# Fitting a nanobody to an archaeal RNA methyltransferase

An isoleucine on a helix near the target's C-terminus sat in the middle of this site, where the starting nanobody met it with both its framework and its CDR2 loop. The target was ribosomal RNA small subunit methyltransferase A from a Nitrososphaeria archaeon.

Target sequence: MKKLGQHFLVDYPLLDRLVDYGQVSKKDIVLEVGTGTGELTWRLAEKAGKVLAIEIDEKLIEETSRKLNKYNNVELINGDILKIKHKIRGFNKVVSNPPYQISTRLMHWLITNLPERIVLTLQKDFAHKIISPPGSKKYVYTSFLANLFYRCEIVEDVPRNLFKPMPKVDSAVILMERINNDILLKEEELNLVKILFTQKTKKLRNVLKTVSKRLQLSFKDLEKNLSEELLNERIYHLEPFKLYKCAEIVIRLTTRIINTSERYSMEA

Starting nanobody: EVQLVESGGGLVQPGRSLTLSCAASGFIVSDVVMGWYRQAPGKQRELVAAIVLELTFYADSVKGRFTISRDNAKNSIYLQMNSLRPEDTALYYCAALQLLKPKDYWGQGTQVTVSS

This is the structural model for those sequences.
Amino acid sequence: MKKLGQHFLVDYPLLDRLVDYGQVSKKDIVLEVGTGTGELTWRLAEKAGKVLAIEIDEKLIEETSRKLNKYNNVELINGDILKIKHKIRGFNKVVSNPPYQISTRLMHWLITNLPERIVLTLQKDFAHKIISPPGSKKYVYTSFLANLFYRCEIVEDVPRNLFKPMPKVDSAVILMERINNDILLKEEELNLVKILFTQKTKKLRNVLKTVSKRLQLSFKDLEKNLSEELLNERIYHLEPFKLYKCAEIVIRLTTRIINTSERYSMEA
Amino acid sequence: EVQLVESGGGLVQPGRSLTLSCAASGFIVSDVVMGWYRQAPGKQRELVAAIVLELTFYADSVKGRFTISRDNAKNSIYLQMNSLRPEDTALYYCAALQLLKPKDYWGQGTQVTVSS
């Protein structure tokens, strides 16, 4: 399925290592995006309690189901993951060689499901973007999101000739281990950070002046809730936890003002 | 001239769904804070949902059941109301909110009645 961005990993020792990086055990429900020929799938099935395997190509599903029918712990699902993701639940780990055309939306969804462990074979540049630290030119919203919830590292380079058909660029195996923090994931705060990243090289103070006008917040009131140190930093230099906490404050103040009954009680 | 015109209300049985629409003229909906508010008989008007930038806000009583959305091409906002309950019965208003100023703009409202 070349137009679906599929490149099948044909190096069996690497497939074994992907399972090992996942630390897969019988307690785990593992999501695999892009079942392909089923070679990673059955290796996962031998170790996992359950494997949720997603494949868009109906012809591959037909062939692969015969290979996988001896495993009673594999749920093979035909579909476009981006369209059916709302039905996919309960996995605690992700181990995949996904299509190279994986969208940032799919990556964000994988991360925000908060699995314990994510192992992916990705194009090398995309993998480097994910592990990029604050201050790097490659540091974008995806980098922030990944590093807010996970310790991320490239654990192995993968030469392009280990795939059939051979992709145009080399790959890397990324390992993402969920970190223990006190952050409750909230979509509003994450969406605000995404907005802030549209002006990532500007100082937080300057971006918040603009954002507060659009939210109809008093910038003075917002400024009182934030330190001068934070306000003087550029968005892409801020550590993920600090930037997320700034977003929590903005959302809290906005929510309080929108919910005030004084504005619209009795005068209506 | 600013106008907000709500539609889509009606009588509906508990557990069913309804979609409210609000067409705006005289301003661009993506430039302001837009909201849905409701007022039940004998009660004060309360926030249901709001949208600004790419951010959405919901009252606790409707989280998970209601979804606010915006269509910039039609200069409109919507409220998808699922799993409706009798306590959702109210007159629903579309509003363009001026949170730091004394005056917001309001539509005339559309009635939603949830009853057997």

That isoleucine, Ile258, belonged to a largely hydrophobic target surface that included Ile195, Leu215 and Ile251, with Arg214 and Gln216 along one edge. Numbering is sequential along each chain rather than by an antibody scheme, so every residue numbered above 116 is the target's.

A script chose the edits, applying each step to the running best. The structures and effects on binding are a model's presumably reasonable guesses, and none was measured.

## Step 1: D31E and L99R

When D31E and L99R were introduced, predicted binding was essentially unchanged. In CDR1, position 31 traded a glancing contact with the target's Arg214 for one with Gln216. In CDR3, Arg99 still hydrogen-bonded to Gln216 but gave up leucine's contact with Ile257, and neighbouring Gln98 lost its backbone hydrogen bond to the target's Arg263. Neither edit was kept.

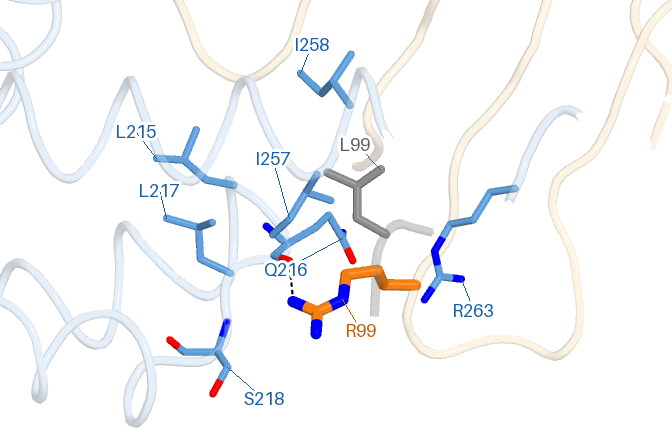
L99R is shown with the old side chain in gray, the new one in orange and target residues, including Gln216, Ile257 and Arg263, in blue. Here and below, any dashes link polar atoms that lie close in one sampled model; the text counts only contacts that most of the models share.

## Step 2: L99R

With L99R alone, the computed verdict was no real change. Arginine lay against the target's Gln216, without leucine's backbone hydrogen bond or its Ile257 contact. Those interactions apparently mattered little here, or arginine's long hydrocarbon stem compensated. The starting design remained the running best.

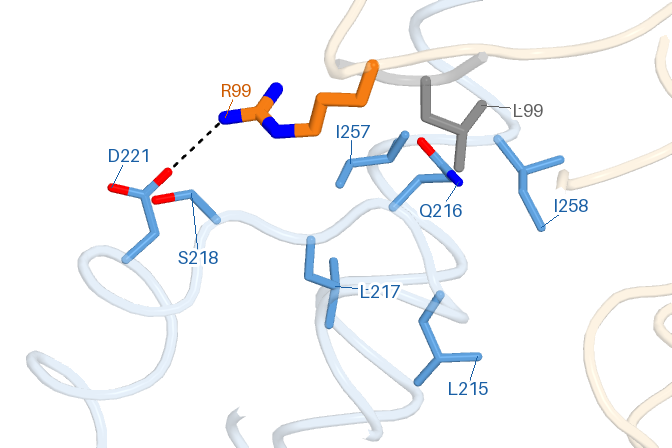
L99R is shown near the target's Gln216, Leu217 and Ile257.

## Step 3: V33I

Under the V33I variant, interaction with the target was predicted to be favoured. Val33 in CDR1 had only grazed the target's Arg214 and Leu215. Ile33 rested against Gln216 and Ile258 and made a backbone hydrogen bond to Gln216. The binder's Leu97 also reached Ile258, although Gln98 and Leu99 lost their backbone hydrogen bonds.

Isoleucine keeps valine's branched shape and adds a carbon, which plausibly filled spare room beside Ile258. V33I was carried forward.

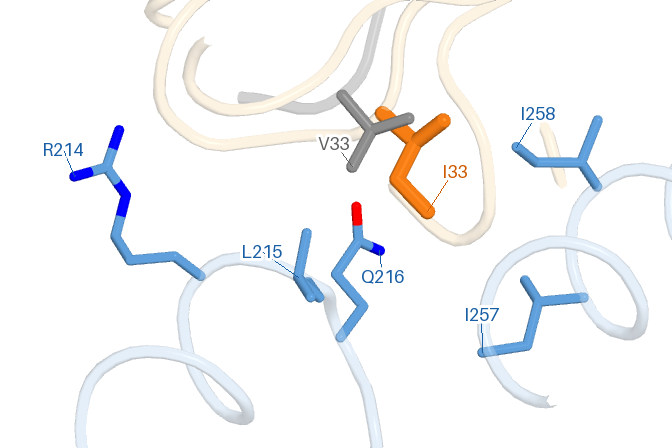
V33I is shown with the target's Leu215, Gln216 and Ile258.

## Step 4: V32I and L53P

When V32I and L53P entered the running best, predicted binding was greatly weakened. Val32 in CDR1 had merely brushed the target's Gln216, whereas Leu53 in CDR2 had nestled against Ile195, Arg214 and Leu215. The variant could not be placed reliably, so its contacts are unknown. Proline's short reach and constrained backbone make it the likelier culprit, but the edits were not separated. Both were dropped.

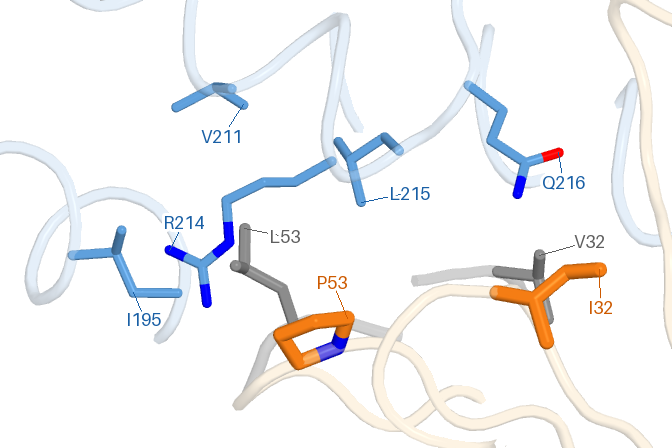
L53P and V32I are shown with the target's Ile195, Arg214, Leu215 and Gln216.

## Step 5: A50W and Q98F

For A50W with Q98F, the modelled verdict was severe impairment. Ala50 in CDR2 had sat directly against the target's Ile258, while Gln98 in CDR3 had skimmed Gln216 and Ile257. No dependable binding arrangement emerged. Tryptophan may have been too large for alanine's space, though phenylalanine could also have done harm. The pair was discarded.

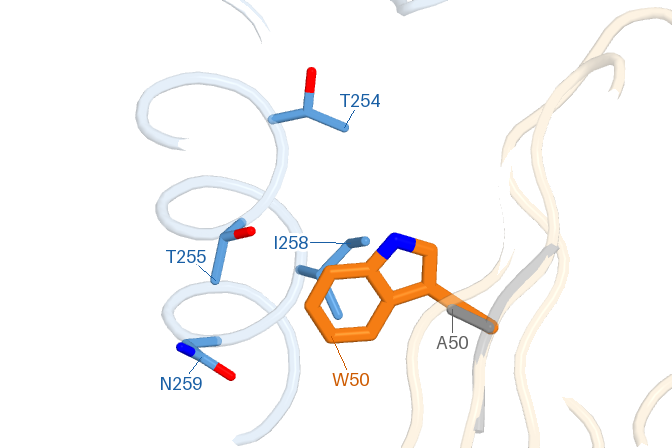
A50W, laid onto the earlier design's pose, is shown with the target's Thr254, Thr255, Ile258 and Asn259.

## Step 6: Q98D

Under Q98D, the computed interaction was strongly disfavoured, and the edit was rejected. The variant's placement was uncertain, and Gln98's faint contacts with the target's Gln216 and Ile257 do not explain so large a loss. A short, charged side chain may have upset the shape of CDR3.

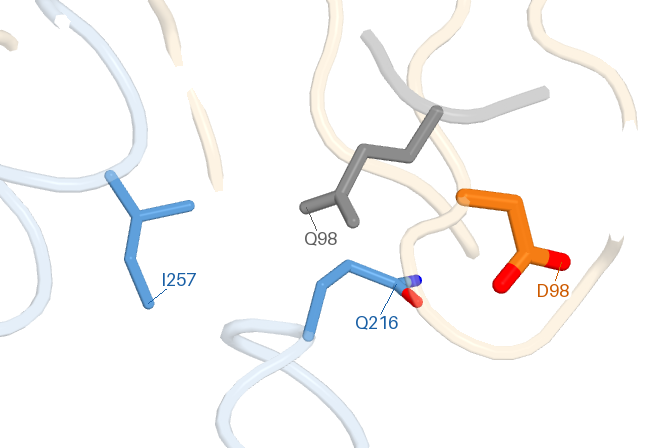
Q98D is shown beside the target's Gln216 and Ile257.

## Step 7: T56N and D104Q

When T56N and D104Q were introduced, modelled binding weakened. Position 56 in CDR2 stayed at the fringe of the target's Glu188, while position 104 in CDR3 kept a light touch on Tyr264 and lost one on Ser261.

Elsewhere, the binder's Leu99 and Leu100 gained packing, but Ile33 lost its hydrogen bond to Gln216 and Leu97 left Ile258. That shift may account for the decline, which cannot be assigned to either edit. Neither was retained.

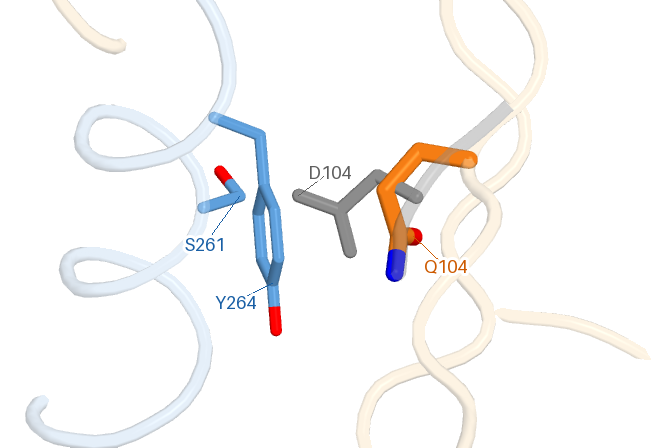
D104Q is shown with the target's Ser261 and Tyr264.

## Step 8: L97W

With L97W, the predicted verdict was a large impairment. Leu97 in CDR3 had leaned on the target's Ile258 and Ser261 while hydrogen-bonding through its backbone to Gln216. The tryptophan variant found no convincing fit, suggesting that the space suited a leucine but not a rigid double ring. Leucine stayed.

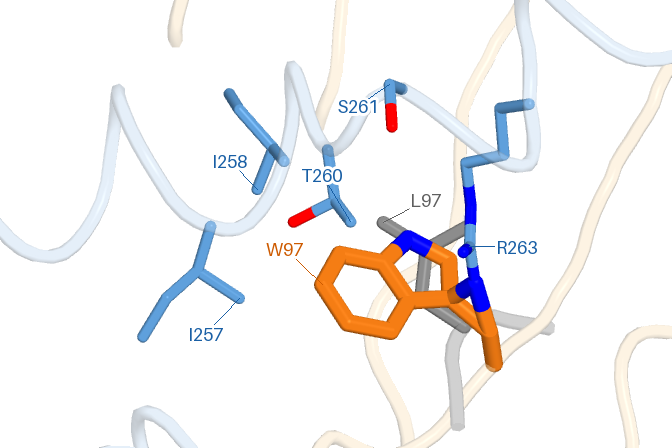
L97W is shown among the target's Ile257, Ile258 and Ser261.

## Step 9: F57K

Under F57K, interaction was predicted to be heavily disfavoured. Phe57 in CDR2 had spread across the target's Glu188, Ile251, Thr254 and Ile258. Lysine could in principle pair with Glu188, but the modelled complex was too uncertain to show any contacts. Replacing a broad aromatic face with a charge probably left the hydrophobic patch poorly covered. Phenylalanine was retained.

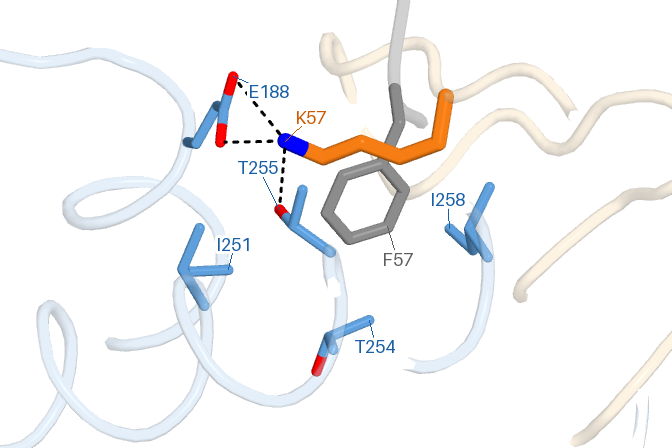
F57K is shown with the target's Glu188, Ile251, Thr254 and Ile258.

## Step 10: P102G

When P102G was introduced into the running best, predicted binding improved. Neither proline nor glycine at this CDR3 position made lasting contact with the target, but the binder's Gln98 gained hydrogen bonds with the target's Gln216. Glycine allows backbone angles that proline forbids, so it may have let the loop settle more comfortably. P102G joined V33I.

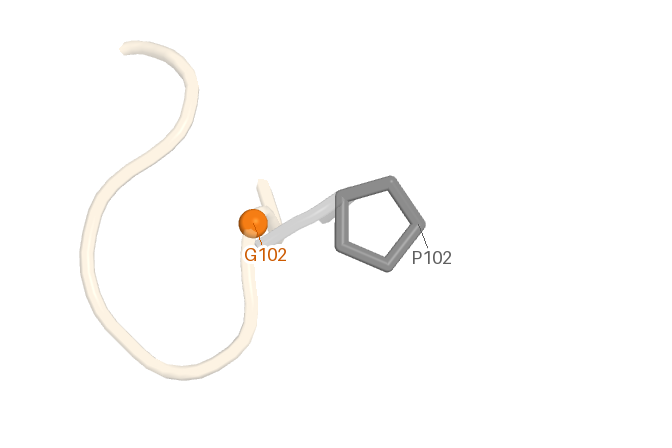
P102G is shown with no target residue close enough to be drawn.

## Step 11: S30D

For S30D, the computed verdict was no appreciable change. Asp30 in CDR1 preserved serine's backbone hydrogen bond to the target's Arg214 and added a salt bridge to it. The attraction may only have repaid the cost of taking water away from the charges. The edit was not kept.

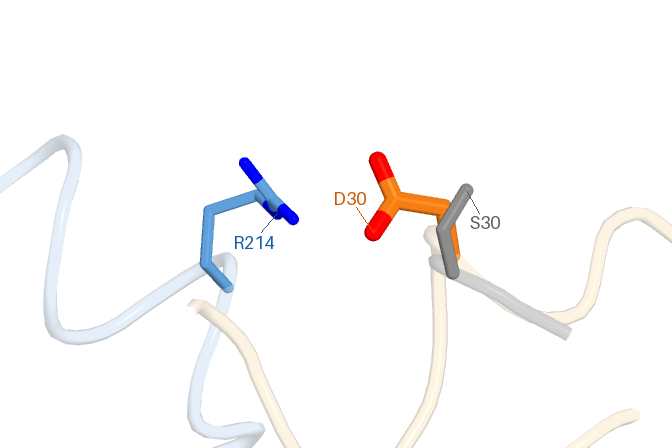
S30D is shown beside the target's Arg214.

## Step 12: S30E and L55I

Under S30E with L55I, the modelled interaction was essentially unaffected. Glu30 held the backbone hydrogen bond to the target's Arg214, as serine and aspartate had, without a salt bridge. In CDR2, Ile55 kept leucine's contacts with Leu192 and Ile195 but exchanged Asn191 and Leu215 for Glu188 and Ile251. This looked like an even trade, and the running best stood.

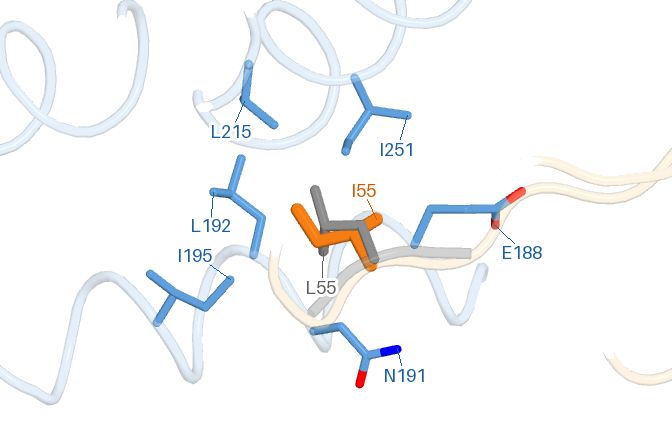
L55I is shown with the target's Glu188, Leu192, Ile195 and Ile251.

## Step 13: L55I and L99R

When L55I and L99R were introduced together, predicted binding improved. Ile55 again left the target's Leu215 and reached Glu188 and Ile251, this time retaining Asn191 as well as Leu192 and Ile195. Leu99 had no stable contact in the running best, whereas Arg99 lay along the target's Ile257, hydrogen-bonded to that residue's backbone and used its own backbone to bond with Gln216.

The binder's Ile33 picked up Leu215, and Leu100 gained packing and a backbone hydrogen bond with Gln216. Meanwhile, Ile33, Leu97 and Gln98 lost their backbone bonds to that glutamine.

Both edits had appeared in neutral steps, so the gain may reflect their pairing, or a setting for arginine altered by V33I and P102G. Neither can take sole credit, and both were carried forward.

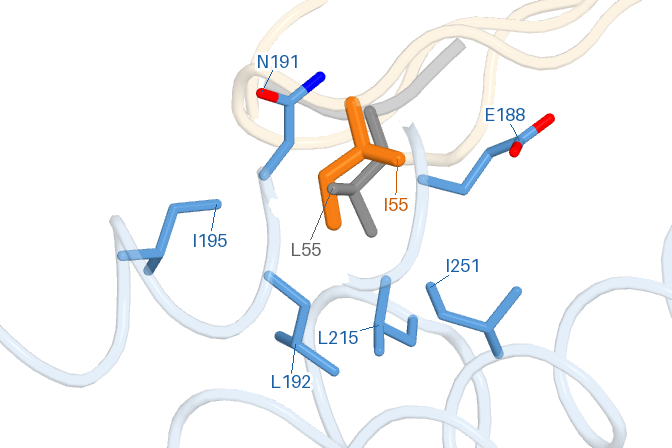
L55I is shown among the target's Glu188, Asn191, Leu192, Ile195 and Ile251.

## Step 14: D31W

With D31W, the predicted verdict was impairment. Asp31 in CDR1 had lightly touched the target's Arg214 and Gln216, and tryptophan only grazed Arg214. Its bulk bought no new packing, but these marginal contacts do not explain the loss. Aspartate stayed.

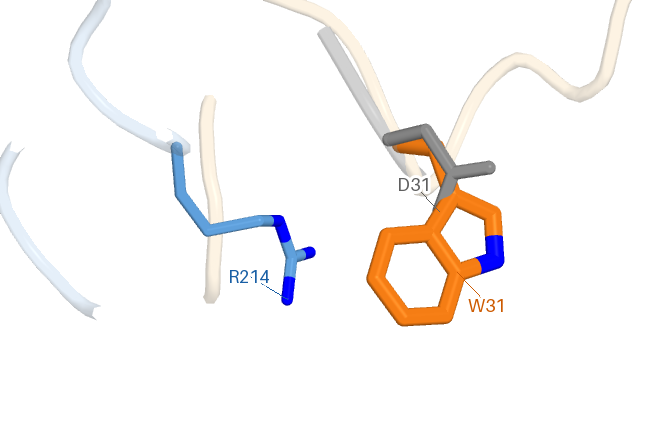
D31W is shown near the target's Arg214.

## Step 15: R99Q and L100P

Under R99Q with L100P, the computed interaction was disfavoured. Gln99 lost arginine's hydrogen bonds and its hold on the target's Ile257, only skimming Gln216 and Tyr264. Pro100 kept none of leucine's contacts with Gln216, Leu217 and Ser218, and proline has no backbone NH to donate to a hydrogen bond.

New framework contacts, from Tyr37 and Glu46 to the target's Glu262 and from Lys63 to Glu188, apparently could not make up for the loosened CDR3. Either edit could have been responsible, and both were dropped.

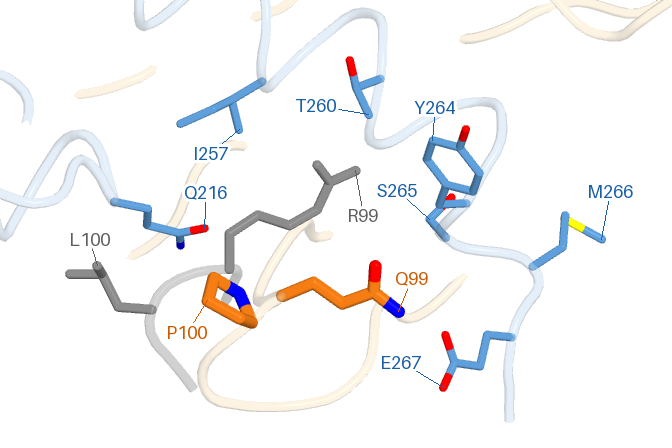
R99Q and L100P are shown with the target's Gln216, Ile257 and Tyr264.

## The final design

The overall best came from step 13 and carried V33I, L55I, L99R and P102G. It was predicted to bind far better than the start, with a confidently modelled interface.

Final nanobody: EVQLVESGGGLVQPGRSLTLSCAASGFIVSDVIMGWYRQAPGKQRELVAAIVLEITFYADSVKGRFTISRDNAKNSIYLQMNSLRPEDTALYYCAALQRLKGKDYWGQGTQVTVSS

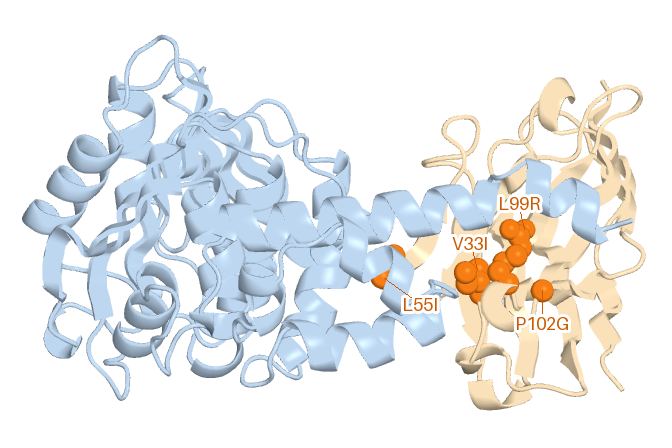
The final complex is shown with the target in pale blue, the binder in pale orange and the V33I, L55I, L99R and P102G side chains as orange spheres.

## What this target wants from a binder

The predictions favour closely fitted hydrophobic side chains around the target's Ile258. The binder's Ile33, Leu47, Ala50 and aromatic Phe57 supplied them, while Tyr37 hydrogen-bonded to the Ile258 backbone. Aliphatic Val52, Leu53 and Ile55 extended that cover over the target's Leu192, Ile195, Leu215 and Ile251.

At the polar edge, the predictions favour hydrogen bonds involving backbone: binder position 30 to Arg214, where serine, aspartate and glutamate all served, and positions 99 and 100 to Gln216. The preferred CDR3 had arginine at 99 (alongside Ile55), leucine at 100 and a flexible glycine at 102.

The binder edits to avoid, by these predictions, are lysine at 57, aspartate at 98 and tryptophan at 97 or 31. Proline at 53 or 100 and tryptophan at 50 are also suspect, although each was tried only alongside another edit.